# An antibody Fv against a putative quinol monooxygenase

The surface this Fv covers on its target, a putative quinol monooxygenase from Pseudonocardia sp., combines helices, a short stretch of strand and neighboring loops. It offers charged side chains, a hydrophobic patch and backbone groups available for hydrogen bonding. All structures and binding effects described here are predicted by computation, and none has been measured.

Target sequence: MFDSPTPPTLLAKLTALPGKDNEVAALLAELAQEVRAEPGNVVFTVHRLRDDQNVFLVYEVYEDEHAFRAHMSTTHGLTFNERIETLVEGGASQLTWLTSNDT

Starting design: VH: QVQLQESGAELVRPGASVKLSCKASGYTSTHYNMNWVKQRPGQGLEWIGNISISDGSTNYNQKFKDKATLTVDKSSNTAYIQLSSPTSEDSAVYYCTRRFGYLLYWGQGTTLTVSA VL: DIQLTQSPALMSASPGEKVTMTCSASSSINDAYWYQQKPRSSPKPWIYLTSFLVSGVPARFSGSGSGTSYSLTISSMEAEDAATYYCQQALRYPFTFGGGTKLELK

The predicted pose of the binder on its target:
């Protein structure tokens, strides 16, 4: 990721603990509004698996590494990470870093 | 800036119950888990479990389920670990840790010595 | 439980040498976390989300990996880098740590 010339691009996965999916959904909806207002955020779209409503996938794109680091330091991001710690498997979102396949 | 203050070193006899504390301070809410980690001398790190500060719900490493009891005092933002029937195998440094964002904050550690 | 195996358990390096240590997971973990511990001190967060340096960590450090295989690299050894390094997974409970790699100054 640090060596890539492309904008940081990732898929965040959250798996709600039993009975916590609606609370995670609400927290992600609030977060999405705040993240999309960040100057350096390009994309932030939240999805759930059709066949497993406990699983959330968030597609995220940031302008550059600085923008992503700024995102990680936001009050809304830090508050979200605190709130989900007791609601999801592993206590945090799990990130998969992507490179573009578009030409 | 989150800071974790752990209770002082303890020397106990075998079988004497012991309770260690970890107080969080800084610009934090109570919506987080406090984790406890054990490190015996010259050995690695073992996760004992965690407790939600807000509602006291717990997750235990099965290895420690019958040894450790985690509790919390929400009003003082303080977490506790109680070790039942300590033996020499429980002599270790006990750390509390807390995630704030993706950064983990560690207490200074509390040394527990269980005399022979 | 996800086991983490660190290699080597012990290594030494002279100032200026490149150092690489590894962490192998028994099943996929999305990210590794690395901690530096010096004698009589608590572990310090060093690298998070596999490749992000904690603030204050020298730029000579880097982390990489995916799936079951992760590494910590020091591009040019400094005396202050002598410490024990632990990797950790936080994908599933119980959280687990590697056994550590003790790095000594030669």
């Amino acid at each position: 990721m640090f060596d890539s010339p492309t904008p940081p691009t990732l898929l965040a996965k959250l798996t709600a603990l039993p009975g916590k999916d609606n609370e995670v959904a609400a927290l992600l909806a609030e977060l999405a509004q705040e993240v999309r207002a960040e100057p350096g955020n390009v994309v932030f779209t939240v999805h759930r698996l059709r066949d497993d409503q406990n699983v959330f996938l968030v597609y995220e794109v940031y302008e550059d590494e600085h923008a992503f680091r700024a995102h990680m330091s936001t009050t809304h991001g830090l508050t979200f990470n605190e709130r989900i710690e007791t609601l999801v498997e592993g206590g945090a979102s799990q990130l998969t870093w992507l490179t573009s396949n578009d030409t | 800036q989150v800071q974790l203050q752990e209770s002082g070193a303890e020397l106990v006899r075998p079988g004497a119950s012991v309770k260690l504390s970890c107080k969080a301070s800084g610009y934090t809410s109570t919506h987080y888990n406090m984790n406890w980690v054990k490190q015996r001398p010259g050995q690695g790190l073992e996760w004992i479990g965690n407790i939600s500060i807000s509602d006291g719900s717990t997750n235990y490493n099965q290895k420690f389920k019958d040894k450790a009891t985690l509790t919390v005092d929400k009003s003082s933002n303080t977490a506790y670990i109680q070790l039942s029937s300590p033996t020499s195998e429980d002599s270790a440094v006990y750390y509390c840790t807390r995630r704030f964002g993706y950064l983990l904050y560690w207490g200074q550690g509390t040394t527990l010595t269980v005399s022979a | 439980d996800i086991q983490l195996t660190q290699s080597p358990a012990l290594m030494s390096a002279s100032p200026g040498e490149k150092v690489t240590m590894t962490c192998s997971a028994s099943s996929s973990i999305n990210d590794a976390y690395w901690y530096q511990q010096k004698p009589r001190s608590s572990p310090k967060p060093w690298i998070y989300l596999t490749s992000f340096l904690v603030s204050g960590v020298p730029a000579r450090f880097s982390g990489s990996g995916s799936g079951t295989s992760y590494s910590l690299t020091i591009s040019s050894m400094e005396a202050e880098d002598a410490a024990t390094y632990y990797c950790q997974q936080a994908l599933r409970y119980p959280f687990t740590f590697g056994g550590g790699t003790k790095l000594e100054l030669k």

Numbering is sequential along each chain and follows no antibody scheme. Binder residues carry the label VH or VL, and unlabeled residues belong to the target.

In the starting model, VH faces Glu82 and Glu85, with VH Arg98 forming a salt bridge to Glu82. VH Tyr102 lies against Met72 and hydrogen-bonds to Ser93. CDR-L2 covers the hydrophobic patch of Phe2, Phe68, Met72, Leu95 and Trp97, while CDR-L3 meets Gly90 and Gln94. This design is the initial running best.

## 1. VH R99N/F100V and VL D31M

In CDR-H3, VH Arg99 hydrogen-bonds to the Gly91 backbone and VH Phe100 rests against Glu82. VL Asp31, in CDR-L1, only grazes Leu95 and Trp97. The mutant ranks far worse than the start and is discarded.

It yields no reliable binding pose, so new contacts cannot be read. Shortening neighboring CDR-H3 side chains may remove support for the loop, but the VL mutation could also contribute.

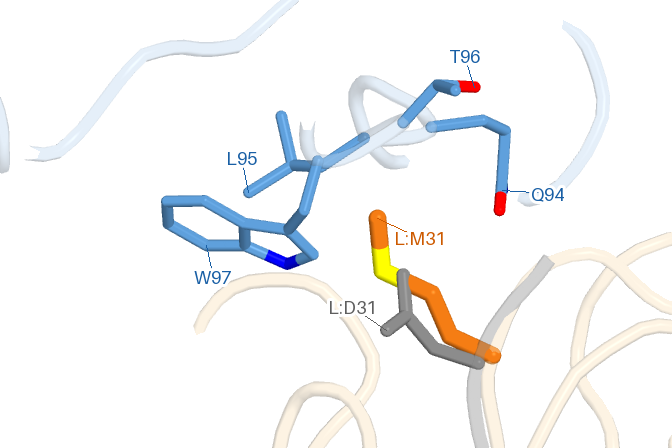
VL D31M is overlaid on the starting pose near Gln94, Leu95, Thr96 and Trp97, with the old side chain gray, the new one orange and target residues blue. Throughout, dashed lines are the polar contacts of just the one model drawn; only those that persist from model to model count as bonds in the text.

## 2. VH H31N/Y32H/N33S

These mutations all fall in CDR-H1. VH His31 and VH Tyr32 lie loosely near Glu82, while VH Asn33 packs against Glu85 and hydrogen-bonds to its backbone. Together they are predicted to boost binding greatly, and the mutant becomes the running best.

VH Asn31 now meets Arg83, VH His32 sits against Glu82, and VH Ser33 stays on Glu85. Glu85 also gains a hydrogen bond from VH Asn35 and packing from VH Arg99, which additionally bonds to the Gly90 backbone. Smaller side chains plausibly let the loop settle closer to the helix, though no single mutation can be credited.

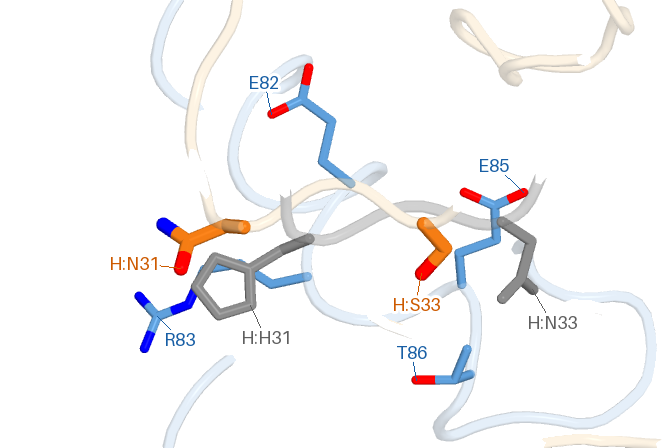
VH N33S and H31N are shown with Glu82, Arg83, Glu85 and Thr86.

## 3. VH F100N and VL D31N/Y48M

In the running best, VH Phe100 only brushes Glu82, VL Asp31 hardly reaches Leu95, and the framework residue VL Tyr48 has no persistent contact. This mutant ranks better, and all its mutations are carried forward.

VH Asn100 packs on Leu78 and hydrogen-bonds to the Leu78 backbone and to Asn81. VL Asn31 bonds to the Leu95 backbone and to Trp97, and VL Met48 touches Met72. VL Asn30 gains a bond to Thr96, although some VH contacts with Arg83 and Glu85 fade. An amide can both donate and accept hydrogen bonds, which probably suits these polar sites better than a phenyl ring or a carboxylate.

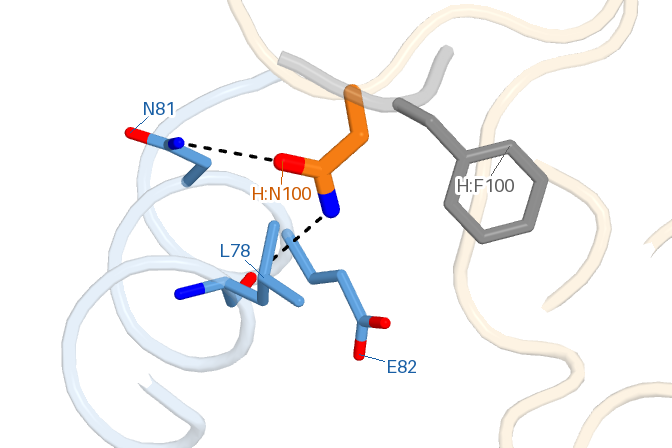
VH F100N is shown with Leu78, Asn81 and Glu82.

## 4. VH N31H and VL L91K

VH Asn31, which by now packs on Glu82, reverts to histidine. VL Leu91 in CDR-L3 lies against Gln94 and bonds to it through its own backbone. The pair is computed to be favorable, giving a new running best.

VH His31 spans Glu82 and Arg83, while VL Lys91 keeps the packing on Gln94 without the backbone bond. The broader reach of the imidazole may help, but its effect cannot be separated from that of the lysine. The reversion does suggest that asparagine at VH 31 is not essential to the gain in mutant 2.

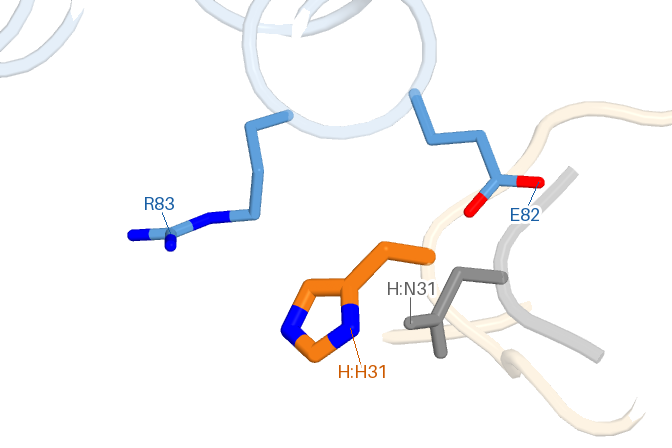
VH N31H is shown with Glu82 and Arg83.

## 5. VH S52V and VL M48Y/A90D

VH Ser52 in CDR-H2 skims Thr86, and VL Met48 no longer holds a steady contact in the running best. The backbone of VL Ala90 in CDR-L3 hydrogen-bonds to Gln94. This combination is predicted to impair binding severely and is dropped.

VH Val52 packs on Thr86, VL Tyr48 grazes Arg69, and VL Asp90 retains the Gln94 bond. VH Ser33 loses its backbone bond to Glu85, but the contacts otherwise offer little explanation for so large a fall.

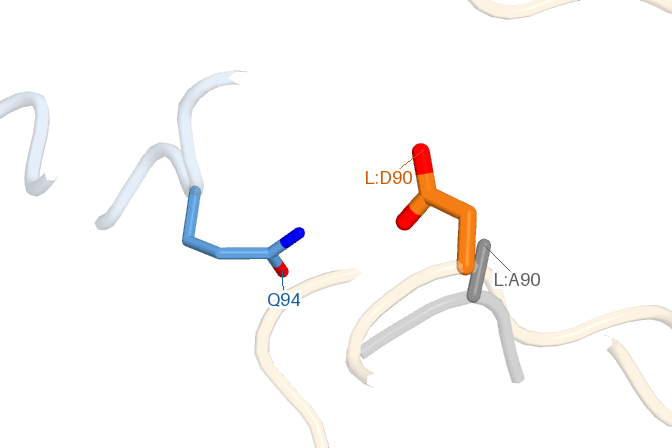
VL A90D is shown with Gln94.

## 6. VL M48Y/A90D

The same VL mutations appear without the VH change, again replacing the uncommitted VL Met48 and the Gln94-bonded VL Ala90. The mutant ranks far below the running best, so VH S52V is not needed for a large loss.

VL Tyr48 reaches Met72 and the Gln94 bond survives. Despite some added contacts with Glu85 and Gln94, VL Leu49 leaves Phe68 and Trp97, and VL Leu53 loses its backbone bond to Arg69. Either mutation might be shifting VL away from the hydrophobic patch.

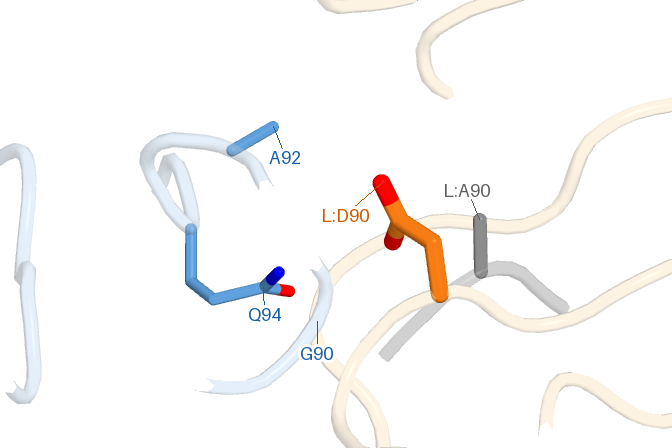
VL A90D is shown with Gly90, Ala92 and Gln94.

## 7. VL A90D/R92K

Here the replacement of VL Ala90, bonded to Gln94, accompanies a conservative change at VL Arg92, which has no lasting target contact. The result is computed to be strongly unfavorable, and the running best stands.

VL Lys92 also stays clear of the target. VL Asp90 keeps the backbone bond, but VL Leu49 again loses Trp97. Since VL Met48 is unchanged, suspicion falls on the aspartate.

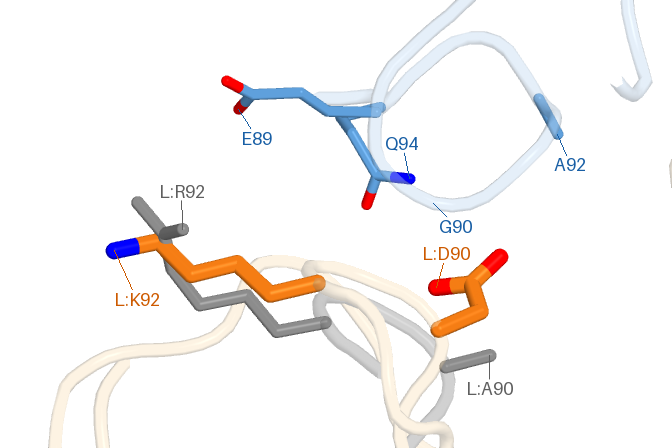
VL A90D/R92K is shown with Glu89, Gly90, Ala92 and Gln94.

## 8. VH S52V and VL A90D/R92K

This mutant alters VH Ser52 at the edge of Thr86, VL Ala90 at Gln94, and the noncontacting VL Arg92. It ranks far worse and is not kept.

VH Val52 packs on Thr86 and VL Lys92 remains free, but VL Asp90 now scarcely reaches Gln94. VL Lys91 loses Gln94 too, and VL Asn30 loses Thr96. A90D is common to mutants 5 through 8, making it the likeliest cause, although it is never tested alone. A carboxylate is costly to remove from water and may fit poorly where the backbone approaches the target so closely.

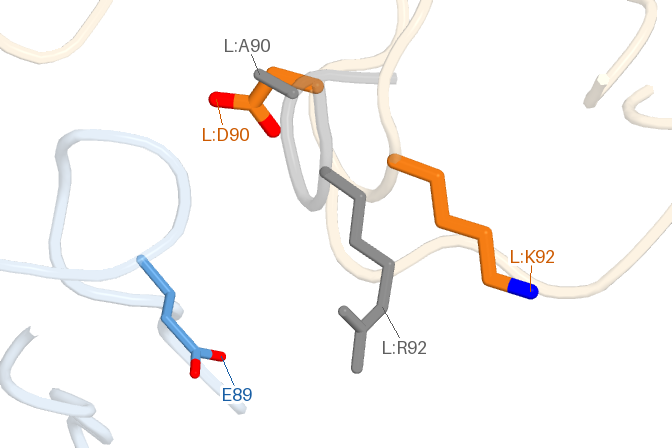
VL A90D/R92K is shown with Glu89.

## 9. VH N100V and VL N30S/Y93F

In the running best, VH Asn100 hydrogen-bonds to Asn81, Glu82 and the Leu78 backbone. VL Asn30 bonds to Thr96, and VL Tyr93 lies on Gly90. The mutations are predicted to diminish binding and are set aside.

VH Val100 only brushes Leu78, and VL Ser30 sits loosely by Gln94 and Leu95. VL Phe93 covers both Gly90 and Gly91. That added packing apparently cannot repay the lost amide hydrogen bonds, which a valine side chain cannot form and serine may be too short to reach.

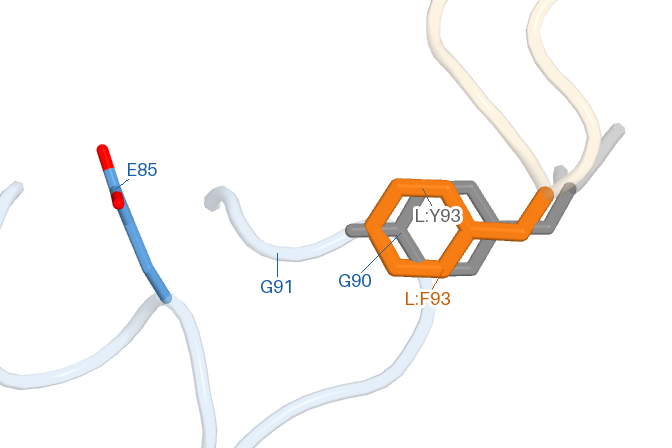
VL Y93F is shown with Glu85, Gly90 and Gly91.

## 10. VH S54G and VL R92K

Neither VH Ser54 in CDR-H2 nor VL Arg92 in CDR-L3 holds a steady contact with the target. The mutant ranks about level with the running best, which stays in place.

The new glycine and lysine make no stable contacts either. R92K therefore seems tolerated, strengthening the case against A90D in mutants 7 and 8.

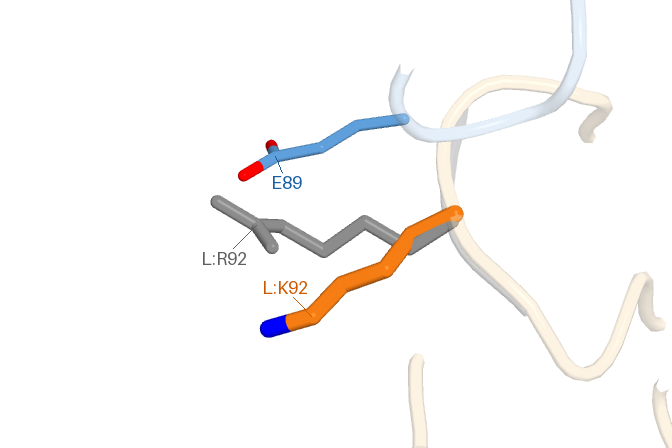
VL R92K is shown with Glu89.

## 11. VH R98E/R99H/L103I

Within CDR-H3, VH Arg98 forms salt bridges with Glu82 and Glu85, VH Arg99 grazes Glu85, and VH Leu103 packs on Leu78. A large drop in binding is predicted, and the mutant is rejected.

VH Glu98 and VH Ile103 lose steady contact, while VH His99 remains marginal. VH Ser29 also loses its hydrogen bond to Glu82, and new backbone bonds to Asn81 and Glu82 do not compensate. Charge reversal beside these glutamates is the most plausible cause, though the lost Leu78 packing may add to it.

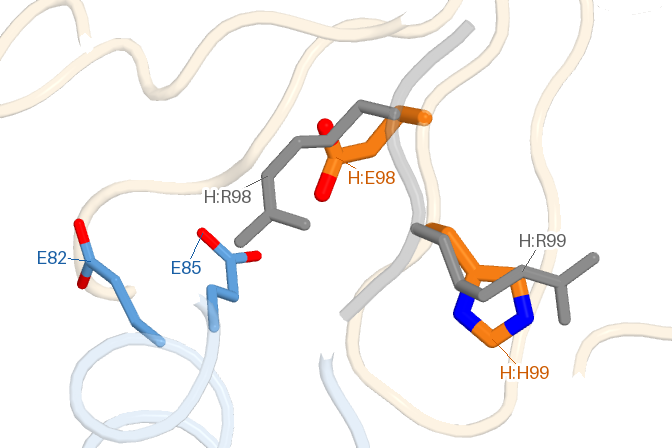
VH R98E/R99H is shown with Glu82 and Glu85.

## 12. VH N100D/L103F and VL L49M

VH Asn100 bonds to Leu78, Asn81 and Glu82, with VH Leu103 also resting on Leu78. VL Leu49 in CDR-L2 covers Phe68, Leu95 and Trp97. Compared with the running best, this mutant ranks far worse and is abandoned.

VL Met49 actually adds Met72 and a backbone bond to Trp97. However, VH Phe103 leaves the target, and VH Asp100 keeps its packing but none of the hydrogen bonds. Aspartate resembles asparagine in shape, yet it lacks the donor group and brings negative charge near Glu82, which may explain part of the loss.

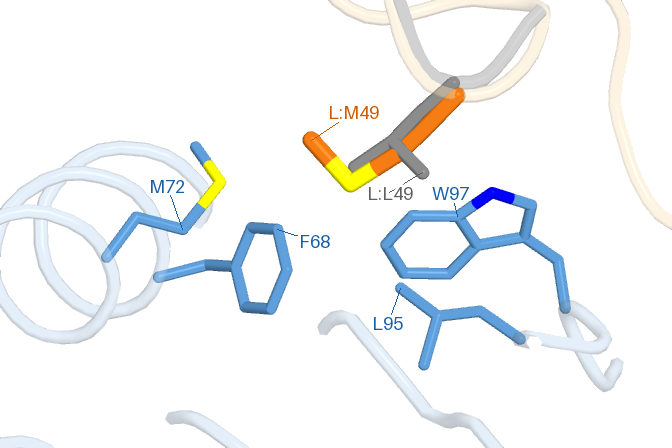
VL L49M is shown with Phe68, Met72, Leu95 and Trp97.

## 13. VH H31Y/S33R and VL F52W

VH His31 lies across Glu82 and Arg83, and VH Ser33 hydrogen-bonds to Glu85 through both backbone and side chain. VL Phe52 in CDR-L2 contacts Phe2, Glu65, Phe68, Met72 and Trp97. Enlarging these residues is computed to be highly unfavorable, so the running best is unchanged.

VH Tyr31 keeps the same partners, and VL Trp52 adds Arg69. VH Arg33 retains the backbone bond and packs on Glu85, but forms no salt bridge. These contacts do not account for the size of the loss; crowding is one possibility.

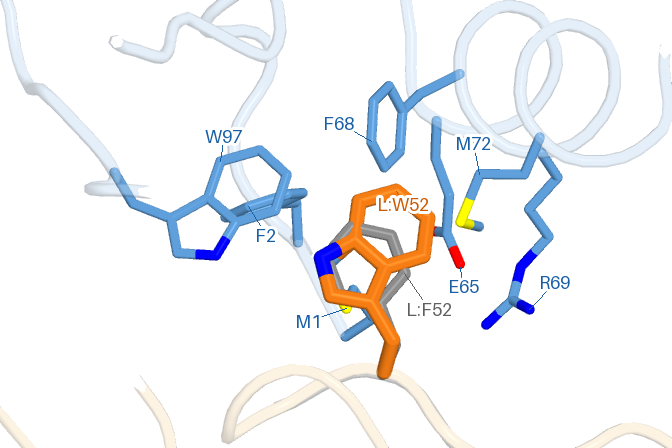
VL F52W is shown with Phe2, Glu65, Phe68, Arg69, Met72 and Trp97.

## 14. VH S33D/D55Y and VL K91T

VH Ser33 bonds to Glu85, VH Asp55 in CDR-H2 lightly touches Thr86, and VL Lys91 packs on Gln94. The mutant falls far down the ranking and is not adopted.

The model cannot place it on the target with confidence. Repulsion between VH Asp33 and Glu85 is a reasonable guess, but the other mutations cannot be excluded.

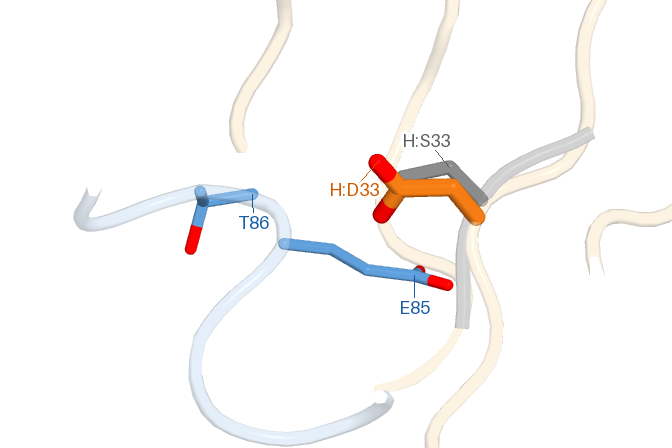
VH S33D is shown with Glu85 and Thr86.

## 15. VH Y27D/S57G and VL F52Y

VH Tyr27 in CDR-H1 just reaches Glu82, VH Ser57 in CDR-H2 skims Thr86, and VL Phe52 sits on the hydrophobic patch. These mutations are predicted to impair binding greatly and are left behind.

VH Asp27 places a negative charge close to Glu82, and VH Gly57 has no steady contact. VL Tyr52 gains a hydrogen bond to Glu65 and packing on Arg69, but gives up Phe2 and Met72. Both charge repulsion and reduced hydrophobic coverage could contribute.

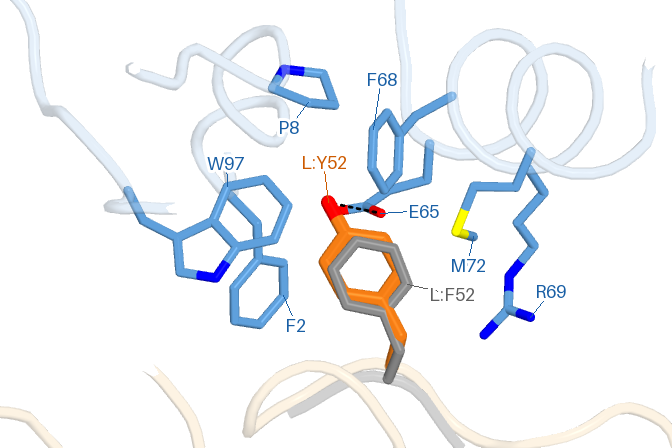
VL F52Y is shown with Phe2, Glu65, Phe68, Arg69, Met72 and Trp97.

## The final design and what the target wants

Mutant 4 is the overall best. It ranks far better than the start and has a confidently predicted interface. Its net mutations are VH Y32H/N33S/F100N and VL D31N/Y48M/L91K.

Final design: VH: QVQLQESGAELVRPGASVKLSCKASGYTSTHHSMNWVKQRPGQGLEWIGNISISDGSTNYNQKFKDKATLTVDKSSNTAYIQLSSPTSEDSAVYYCTRRNGYLLYWGQGTTLTVSA VL: DIQLTQSPALMSASPGEKVTMTCSASSSINNAYWYQQKPRSSPKPWIMLTSFLVSGVPARFSGSGSGTSYSLTISSMEAEDAATYYCQQAKRYPFTFGGGTKLELK

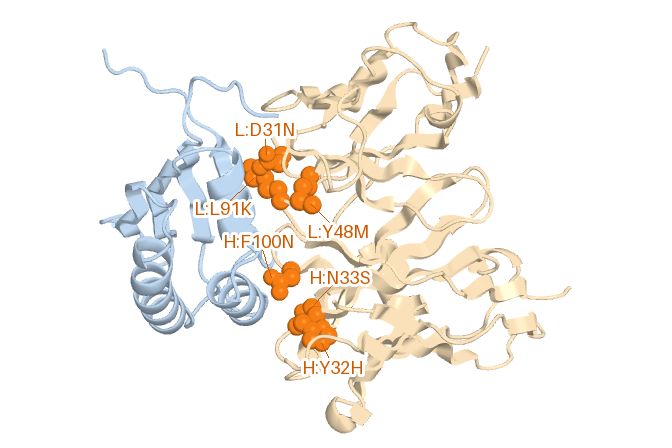
The final complex is shown with the target pale blue, the binder pale orange and the side chains that differ from the start as orange spheres.

Along the helix bearing Glu82 and Glu85, the predictions favor a positive charge at VH Arg98 and compact hydrogen-bond donors at VH Ser29, VH Ser33 and VH Asn100. VH His31 supplies packing on Glu82 and Arg83, and VH Leu103 covers Leu78.

On the strand, they favor neutral amides, with VL Asn30 bonding to Thr96 and VL Asn31 to the Leu95 backbone. Beside Gln94 they favor the small, uncharged VL Ala90, accompanied by packing from VL Lys91, while an aromatic ring at VL 93 covers Gly90. The hydrophobic patch is served by VL Leu49, VL Phe52 and VH Tyr102, and no tested substitution at VL 49 or VL 52 appears in a better mutant.

The predictions argue against aspartate at VL 90, acidic residues at VH 27, 33, 98 or 100, and added bulk at the close contacts of CDR-H1 and CDR-L2. Because every mutant combines mutations, these preferences remain inferences, best supported where the same pattern recurs.